The target was SUPPRESSOR-OF-WHITE-APRICOT/SURP RNA-binding domain containing protein 1 (SWAP1) from Arabidopsis thaliana.

Target sequence: LPADVAMELNGVLGNLNGTKESIKSAKIWFMQRSPFAPALAEALRDRVFAMDDSDRQMHIVYLANDILFDSLQRRTNLHEFDNEALAFRPILGSMLGRIYHFPQNKEENQSRLEKILQFWASKEVFDQDTISSLEKEMKSGP

Starting antibody Fv, numbered sequentially along each chain: VH: QVQLQESGPGLVKPSQTLSLTCTVSGYSFTDYYIHWVRQAPGQGLEWMGSIDPSGGYTSYNQKFKDRLTISKDTSKNQVVLTMTNMDPVDTATYYCARDLYFGEYYFDYWGHGTLVTVSS VL: DIVMTQTPLSLPVTPGEPASISCRASQSVSSYLAWYQQKPGQAPRLLIYDASNRATGIPPRFSGSGYGTDFTLTINNIESEDAAYYFCQQYDNWPYTFGEGTKVEIK

Predicted starting complex, target first:
């Protein structure tokens, strides 16, 4: 990940909060750097692990959701994952697992994460086998 | 069954403070943003602001930011709009509406609205 | 603020025929546009989201199209129950803004 992109990411995540405008701004920035999607997705997972605040962790999950939904609308083949879906798949299980087992707001966040997985299944962001795998990874822990 | 219900005074005098309550039922209150939107008689709709599912983050239309506060009481399933220094031009029907905590930006359910008249 | 301009503001219609309502944004809103229906004395009802997707329970005679600045709500085979106020909303940028609305009336 180039140093200037990494510096920009730190700024974007510093402005990320619980407002939809902040999440949408971050998504726009991310999508403009689509060639770096795998490294950026890993950086988002790493930031979730470094955080001590489950509300801030969830904001990153909402960002990931917005990215995946934007990229889904660009998908040219229904049977193949798009660039961002491929970038996020390897890191989502551990990212969600970190939050699923985090003690702050645990029951609320567990419910929210399960609903997000079902939303992704219903919109075919990922196929059902992938959703089942993510759910297992999430519940197994960090 | 999802329901949003606005309540508050129907009449407010100029310069007074308006307080409206949006009471929700039929869904998980902590899973949605609550927005306030108003409609002056014979005019279009105007977005006022919103509060996130946690109650910690608000967004306000800059037009109202000096007078408007939105707060949330999760224990009562309520969102409260407070607007200071009311003026006759603020006469409108006030609606609350919801959107999902992630991904969606449009309002799938609205309340029926409450008319607030600002006059002496 | 993004200004949303609707045309026409009033639309008399004949049952069984199509009708179209236009919504123009002062700058691109991509596909971040919704359409609502509001009948007298009732809460607004979501018809279309993301420019072209019908909301749950909305009959197929309602369709939306457009991208960027120009959007259209089309109602095919107008029914008497479609007499209502219709408005668009952009959610691309802050603040969210609405069109002034179109009153659809049966001739």
């Amino acid at each position: 990940l180039p140093a200037d992109v990494a510096m920009e990411l730190n700024g974007v995540l510093g402005n990320l909060n619980g407002t939809k405008e902040s999440i949408k701004s971050a998504k726009i920035w991310f999508m403009q750097r689509s060639p770096f999607a795998p490294a950026l997705a890993e950086a988002l997972r790493d930031r979730v692990f470094a955080m001590d605040d489950s509300d801030r962790q969830m904001h990153i999950v909402y960002l990931a959701n917005d990215i995946l939904f934007d990229s889904l609308q660009r998908r040219t083949n229904l049977h193949e994952f798009d660039n961002e879906a491929l970038a996020f798949r390897p890191i989502l299980g551990s990212m969600l697992g970190r939050i699923y087992h985090f003690p702050q707001n645990k029951e609320e966040n567990q419910s929210r994460l399960e609903k997000i997985l079902q939303f992704w299944a219903s919109k075919e962001v990922f196929d059902q086998d992938t959703i089942s795998s993510l759910e297992k990874e999430m519940k197994s822990g960090p | 069954q999802v329901q949003l219900q606005e309540s508050g005074p129907g009449l407010v005098k100029p310069s007074q403070t308006l307080s409206l309550t949006c009471t929700v039922s039929g869904y998980s209150f902590t899973d949605y943003y609550i927005h306030w939107v108003r409609q002056a008689p014979g005019q279009g709709l105007e977005w006022m602001g919103s509060i996130d599912p946690s109650g910690g983050y608000t967004s306000y239309n800059q037009k109202f930011k000096d007078r408007l506060t939105i707060s949330k009481d999760t224990s009562k399933n309520q969102v409260v709009l407070t607007m200071t220094n009311m003026d006759p031009v603020d006469t409108a029907t006030y609606y609350c509406a919801r959107d999902l905590y992630f991904g969606e930006y449009y309002f799938d359910y609205w309340g029926h609205g409450t008319l607030v008249t600002v006059s002496s | 603020d993004i200004v949303m301009t609707q045309t026409p503001l009033s639309l008399p219609v004949t049952p069984g025929e199509p009708a179209s309502i236009s919504c123009r944004a002062s700058q691109s809103v991509s596909s971040y546009l919704a359409w609502y229906q509001q009948k007298p004395g009732q809460a607004p009802r979501l018809l279309i989201y993301d420019a072209s997707n019908r909301a749950t329970g909305i009959p197929p005679r309602f369709s939306g199209s457009g991208y960027g600045t120009d959007f259209t709500l089309t109602i095919n085979n107008i029914e008497s129950e479609d007499a209502a106020y219709y408005f668009c909303q952009q959610y691309d940028n802050w603040p969210y803004t609405f069109g002034e609305g179109t009153k659809v009336e049966i001739k």

All structures and binding changes here were computed predictions, not lab measurements.

## Round 1: VH S54R, VL W94F

VH S54 in CDR-H2 had no stable contact, while VL W94 in CDR-L3 lay against target K20 and E21 and hydrogen-bonded to the latter. With both swaps, the design was predicted to bind more tightly and became the incumbent.

The arginine formed salt bridges with target D55 and E108, hydrogen-bonded to N109 and touched N105, though it sat near the like-charged R112. The phenylalanine rested against target K20, E21 and K24 without the hydrogen bond, and VL D92 lost its salt bridge to K24. Reaching the acidic patch plausibly outweighed these costs, but neither swap was tested alone.

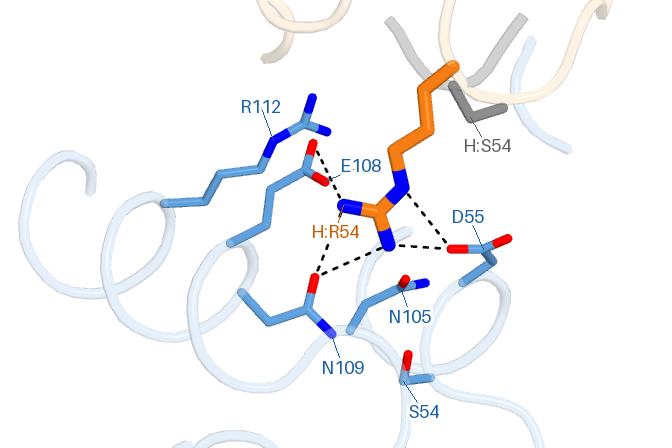
VH S54R (old side chain gray, new orange) with target S54, D55, N105, E108, N109 and R112 in blue. Each close-up shows one of several predicted models, with close polar atoms joined by dashes; the text goes by what most predictions agree on, which may be fewer bonds.

## Round 2: VH D52N, Y57T, E104Q

In CDR-H2, VH D52 only grazed target G18, and VH Y57 covered target N17, G18 and H59. VH E104 in CDR-H3 made a backbone hydrogen bond to target K20. The variant was predicted to bind more weakly, with some doubt, so the incumbent stayed.

The asparagine and threonine hydrogen-bonded to the target backbone at G18 and N17 respectively, and the glutamine kept the K20 bond. Removing two negative charges near a lysine-rich surface may have cost more than the new bonds returned.

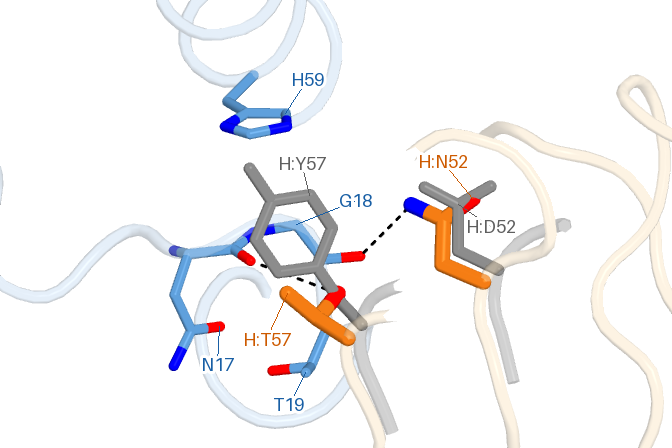
VH Y57T and D52N beside target N17, G18, T19 and H59.

## Round 3: VH Y57Q

This swap alone replaced the ring lying over target N17, G18 and H59. Predicted binding was essentially unchanged, and the tyrosine was retained.

The glutamine settled against target N17 and T19, while VL D50 lost contact with target F69. The aromatic ring therefore seemed dispensable beside this polar loop.

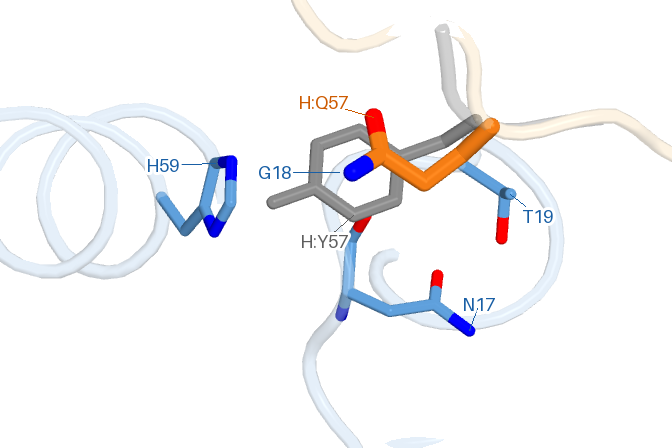
VH Y57Q with target N17, G18, T19 and H59.

## Round 4: VH D52H, Y57Q

The same tyrosine swap was paired with histidine at VH 52, where aspartate had just brushed target G18. This design was predicted to bind far more weakly and was dropped.

The histidine pressed against target G18 and hydrogen-bonded to its backbone, while the glutamine bonded to the N17 backbone and touched T19. Since Y57Q alone had been neutral, the loss pointed to D52H, at least in this pairing. The contacts did not explain it, though lost charge and added bulk were both candidates.

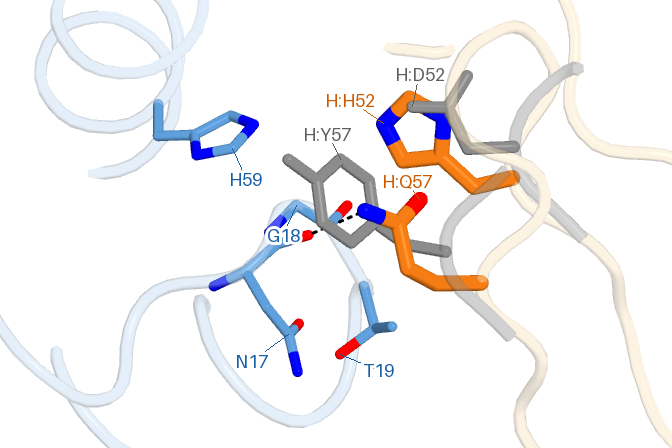
VH Y57Q and D52H near target N17, G18, T19 and H59.

## Round 5: VH D52N, E104Q

Two acids became amides: VH D52, at the edge of target G18, and VH E104, whose backbone bonded to target K20. The result was predicted to bind more weakly, leaving the incumbent in place.

The asparagine bonded to the target G18 backbone and the K20 bond survived. However, VH T30 lost a hydrogen bond to target E108, and VL Y91 and D92 lost backbone bonds to target K24. As in round 2, at least one of the negative charges appeared useful.

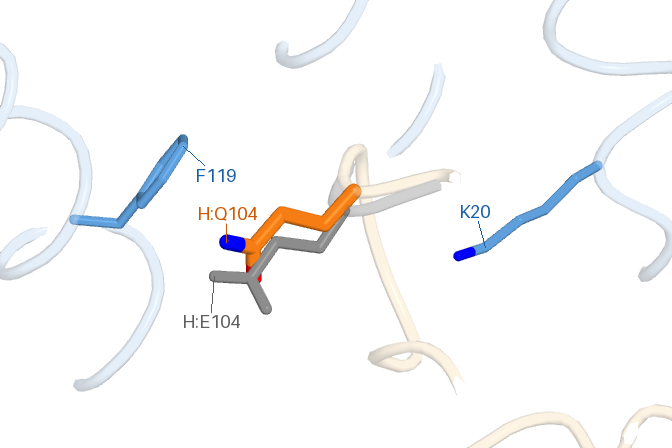
VH E104Q with target K20 and F119.

## Round 6: VH S28D, Y57D, Y101F

VH S28 in CDR-H1 had no lasting contact, and VH Y57 still covered target N17, G18 and H59. VH Y101 in CDR-H3 sat among target Y62, R112 and I116, hydrogen-bonding to the R112 backbone. Predicted to bind slightly more tightly, the triple swap became the incumbent.

VH F101 gave up the hydrogen bond but kept those neighbors and added target K115, suggesting that the ring mattered more than its hydroxyl. VH D57 touched target G18 and bonded to its backbone, VH D28 found no partner, and VL D50 left target F69. The small gain could not be assigned to one swap.

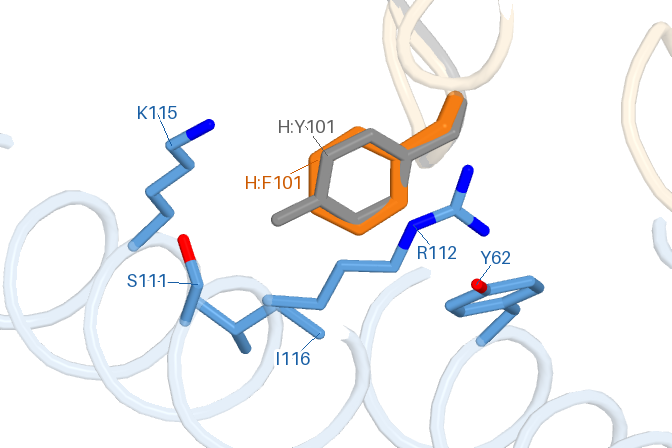
VH Y101F among target Y62, S111, R112, K115 and I116.

## Round 7: VH D57Q, VL D92E

VH D57 had bonded to the target G18 backbone, and VL D92 had used its own backbone to bond to target K24. With both side chains lengthened, the Fv was predicted to bind more weakly and was set aside.

Both bonds disappeared: the glutamine lay against target T19, and the glutamate scarcely reached K24. Those losses may have outweighed gains elsewhere, including a salt bridge from VH E104 to target K123.

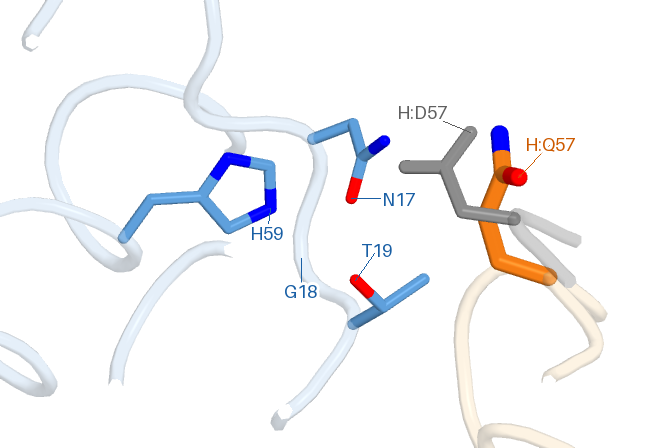
VH D57Q beside target N17, G18, T19 and H59.

## Round 8: VH D28S, D57Q

VH D28, which had no stable partner, reverted to serine, and glutamine again replaced the aspartate bonded to target G18. The pair was predicted to bind slightly more weakly, so the incumbent held.

The glutamine touched target N17 and G18 without hydrogen-bonding. VH S59 lost contact with target T19, while VL D50 regained target F69. The missing bond or the reduced negative charge could have accounted for the dip.

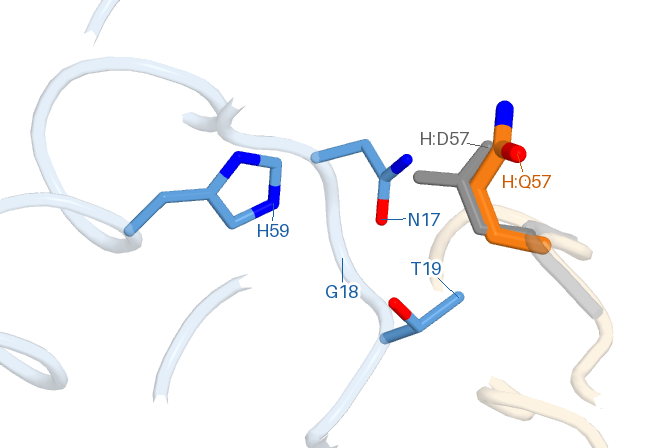
VH D57Q with target N17, G18, T19 and H59.

## Round 9: VH D28S, D52N, F101W

These swaps altered the unpartnered VH D28, VH D52 against target G18, and VH F101 amid target Y62, R112, K115 and I116. The combination was predicted to bind more weakly and was not kept.

The tryptophan reached the same residues as phenylalanine, so its bulk brought no new partners. The asparagine again bonded to the target G18 backbone. Losing VH D52 was a recurring suspect, though the contacts left the cause unclear.

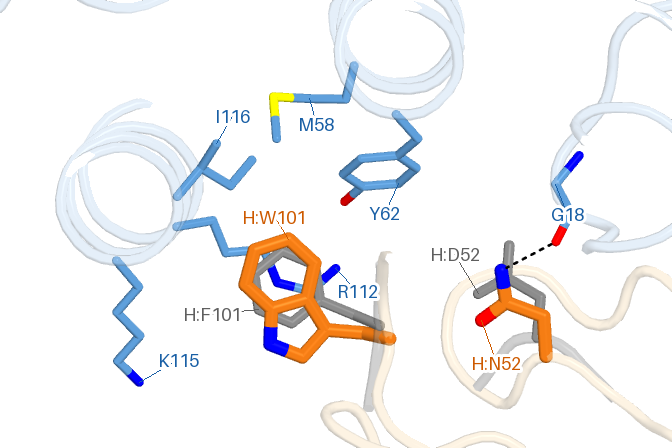
VH F101W and D52N with target G18, Y62, R112, K115 and I116.

## Round 10: VH D99Q

VH D99 in CDR-H3 lay against target K20 and formed a salt bridge with it. The glutamine variant was predicted to bind more weakly, and the aspartate stayed.

Glutamine still touched the lysine but could not pair with its charge, and the backbone bonds from VH L100 and E104 to target K20 also vanished. This single swap suggested that the aspartate both attracted the lysine and positioned it for the rest of the loop.

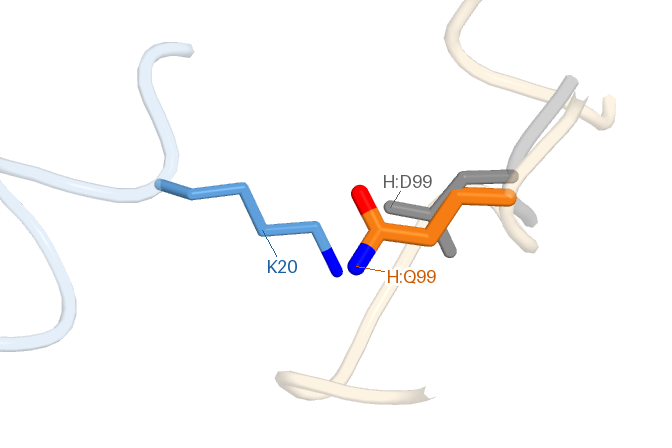
VH D99Q next to target K20.

## Round 11: VL N53D, D92E

VL N53 in CDR-L2 had no consistent contact, while VL D92 made its backbone bond to target K24. The design carrying both swaps was predicted to bind slightly more tightly and took over as incumbent.

VL D53 formed a salt bridge with target K123, and VL D50 returned to target F69. VL E92 only skimmed target K24, and VH E104 lost its bond to target K20. The new charge pair was the likelier benefit, since D92E had also featured in round 7, but it was never isolated.

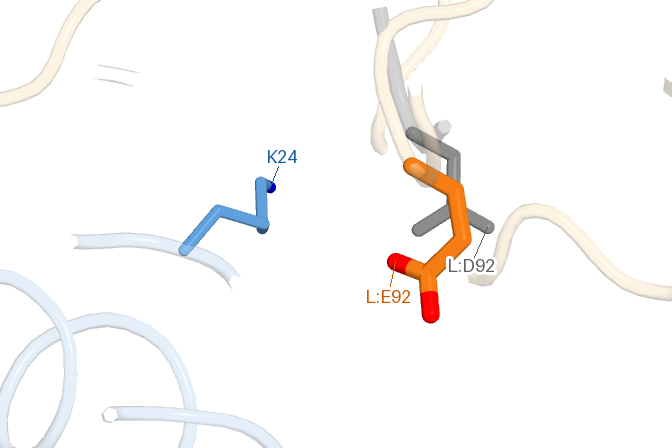
VL D92E next to target K24.

## Round 12: VH T30E, D57N

VH T30 in CDR-H1 bonded through its backbone to target R112. VH D57 touched target N17 and G18 and bonded to the G18 backbone. The swaps left predicted binding about the same, and neither was adopted.

The glutamate preserved the R112 bond but approached the like-charged target E108. The asparagine shifted its bond to the target N17 backbone, and VH R54 traded target N109 for N105 as a hydrogen-bond partner. These exchanges may have roughly canceled.

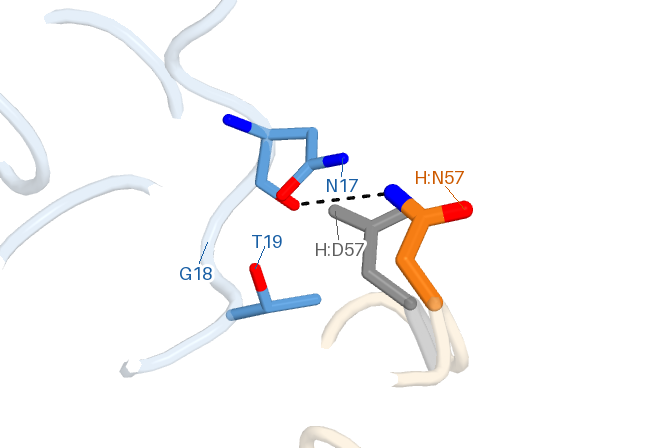
VH D57N beside target N17, G18 and T19.

## Round 13: VH F102L, G103W

In CDR-H3, VH F102 nestled among target Y62, N65, I116 and F119, and VH G103 made a backbone bond to target K20. The altered Fv was predicted to bind more weakly, so the incumbent remained.

The leucine picked up a backbone bond to target K20 but lost Y62. The tryptophan spread over target K27, D66, F69 and D70, while VH D99 no longer fitted closely against K20. The added surface apparently failed to repay the lost aromatic contact or the loss of glycine's backbone freedom.

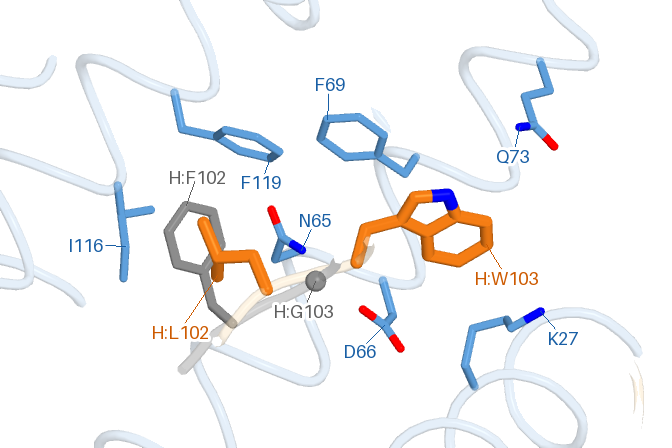
VH F102L and G103W with target K27, N65, D66, F69, I116 and F119.

## Round 14: VH D52Q, D57Q, E104Q

VH D52 rested on target G18, VH D57 engaged target N17 and G18, and VH E104 grazed target K20. With glutamine at all three, the design was tentatively predicted to bind more weakly and was passed over.

VH Q52 and Q57 hydrogen-bonded to target N17, and VH Q104 made a backbone bond to target K20. Meanwhile VH S59 and G103 lost their bonds to target E21 and K20. Once more, neutral hydrogen bonds seemed a poor trade for negative charge.

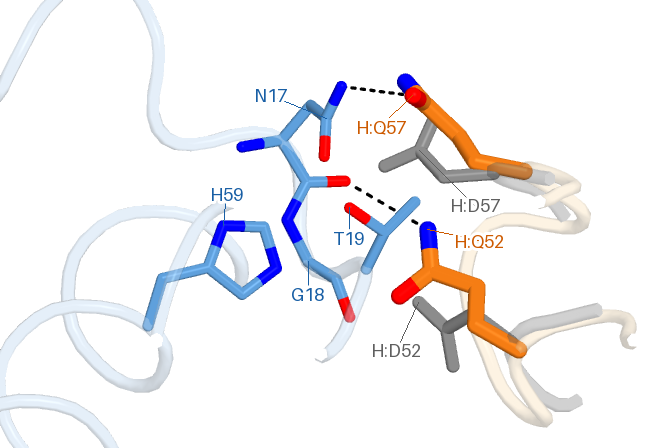
VH D57Q and D52Q near target N17, G18, T19 and H59.

## What the predictions favored

The best design came from round 11 and was predicted to bind far more tightly than the start. It carried VH S28D, S54R, Y57D and Y101F, plus VL N53D, D92E and W94F.

Final sequence: VH: QVQLQESGPGLVKPSQTLSLTCTVSGYDFTDYYIHWVRQAPGQGLEWMGSIDPRGGDTSYNQKFKDRLTISKDTSKNQVVLTMTNMDPVDTATYYCARDLFFGEYYFDYWGHGTLVTVSS VL: DIVMTQTPLSLPVTPGEPASISCRASQSVSSYLAWYQQKPGQAPRLLIYDASDRATGIPPRFSGSGYGTDFTLTINNIESEDAAYYFCQQYENFPYTFGEGTKVEIK

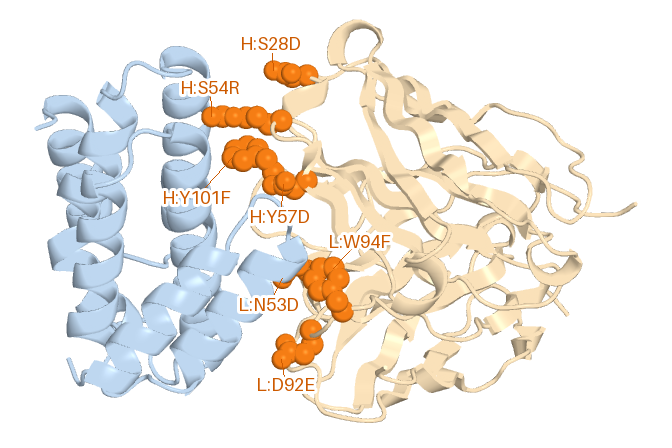
The final complex, with the target pale blue, the binder pale orange and the changed side chains as orange spheres.

The predictions favored charges matched to local patches. The clearest case was aspartate at VH 99 facing target K20, supported by VH Y33, Y105 and the CDR-H3 backbone. The best design also paired VH D31 with target R112 and K115, VL D53 with target K123, and VH R54 with target D55 and E108. Phenylalanines at VH 101 and 102 suited the helical surface around target Y62, I116 and F119, and another at VL 94 covered target K20, E21 and K24. VH 57 tolerated several polar side chains.

The changes to avoid were neutralizing VH D99, replacing VH F102 and G103 together with leucine and tryptophan, and probably giving up VH D52. Every variant lacking that aspartate leaned toward weaker predicted binding despite a new hydrogen bond, although each carried other swaps too.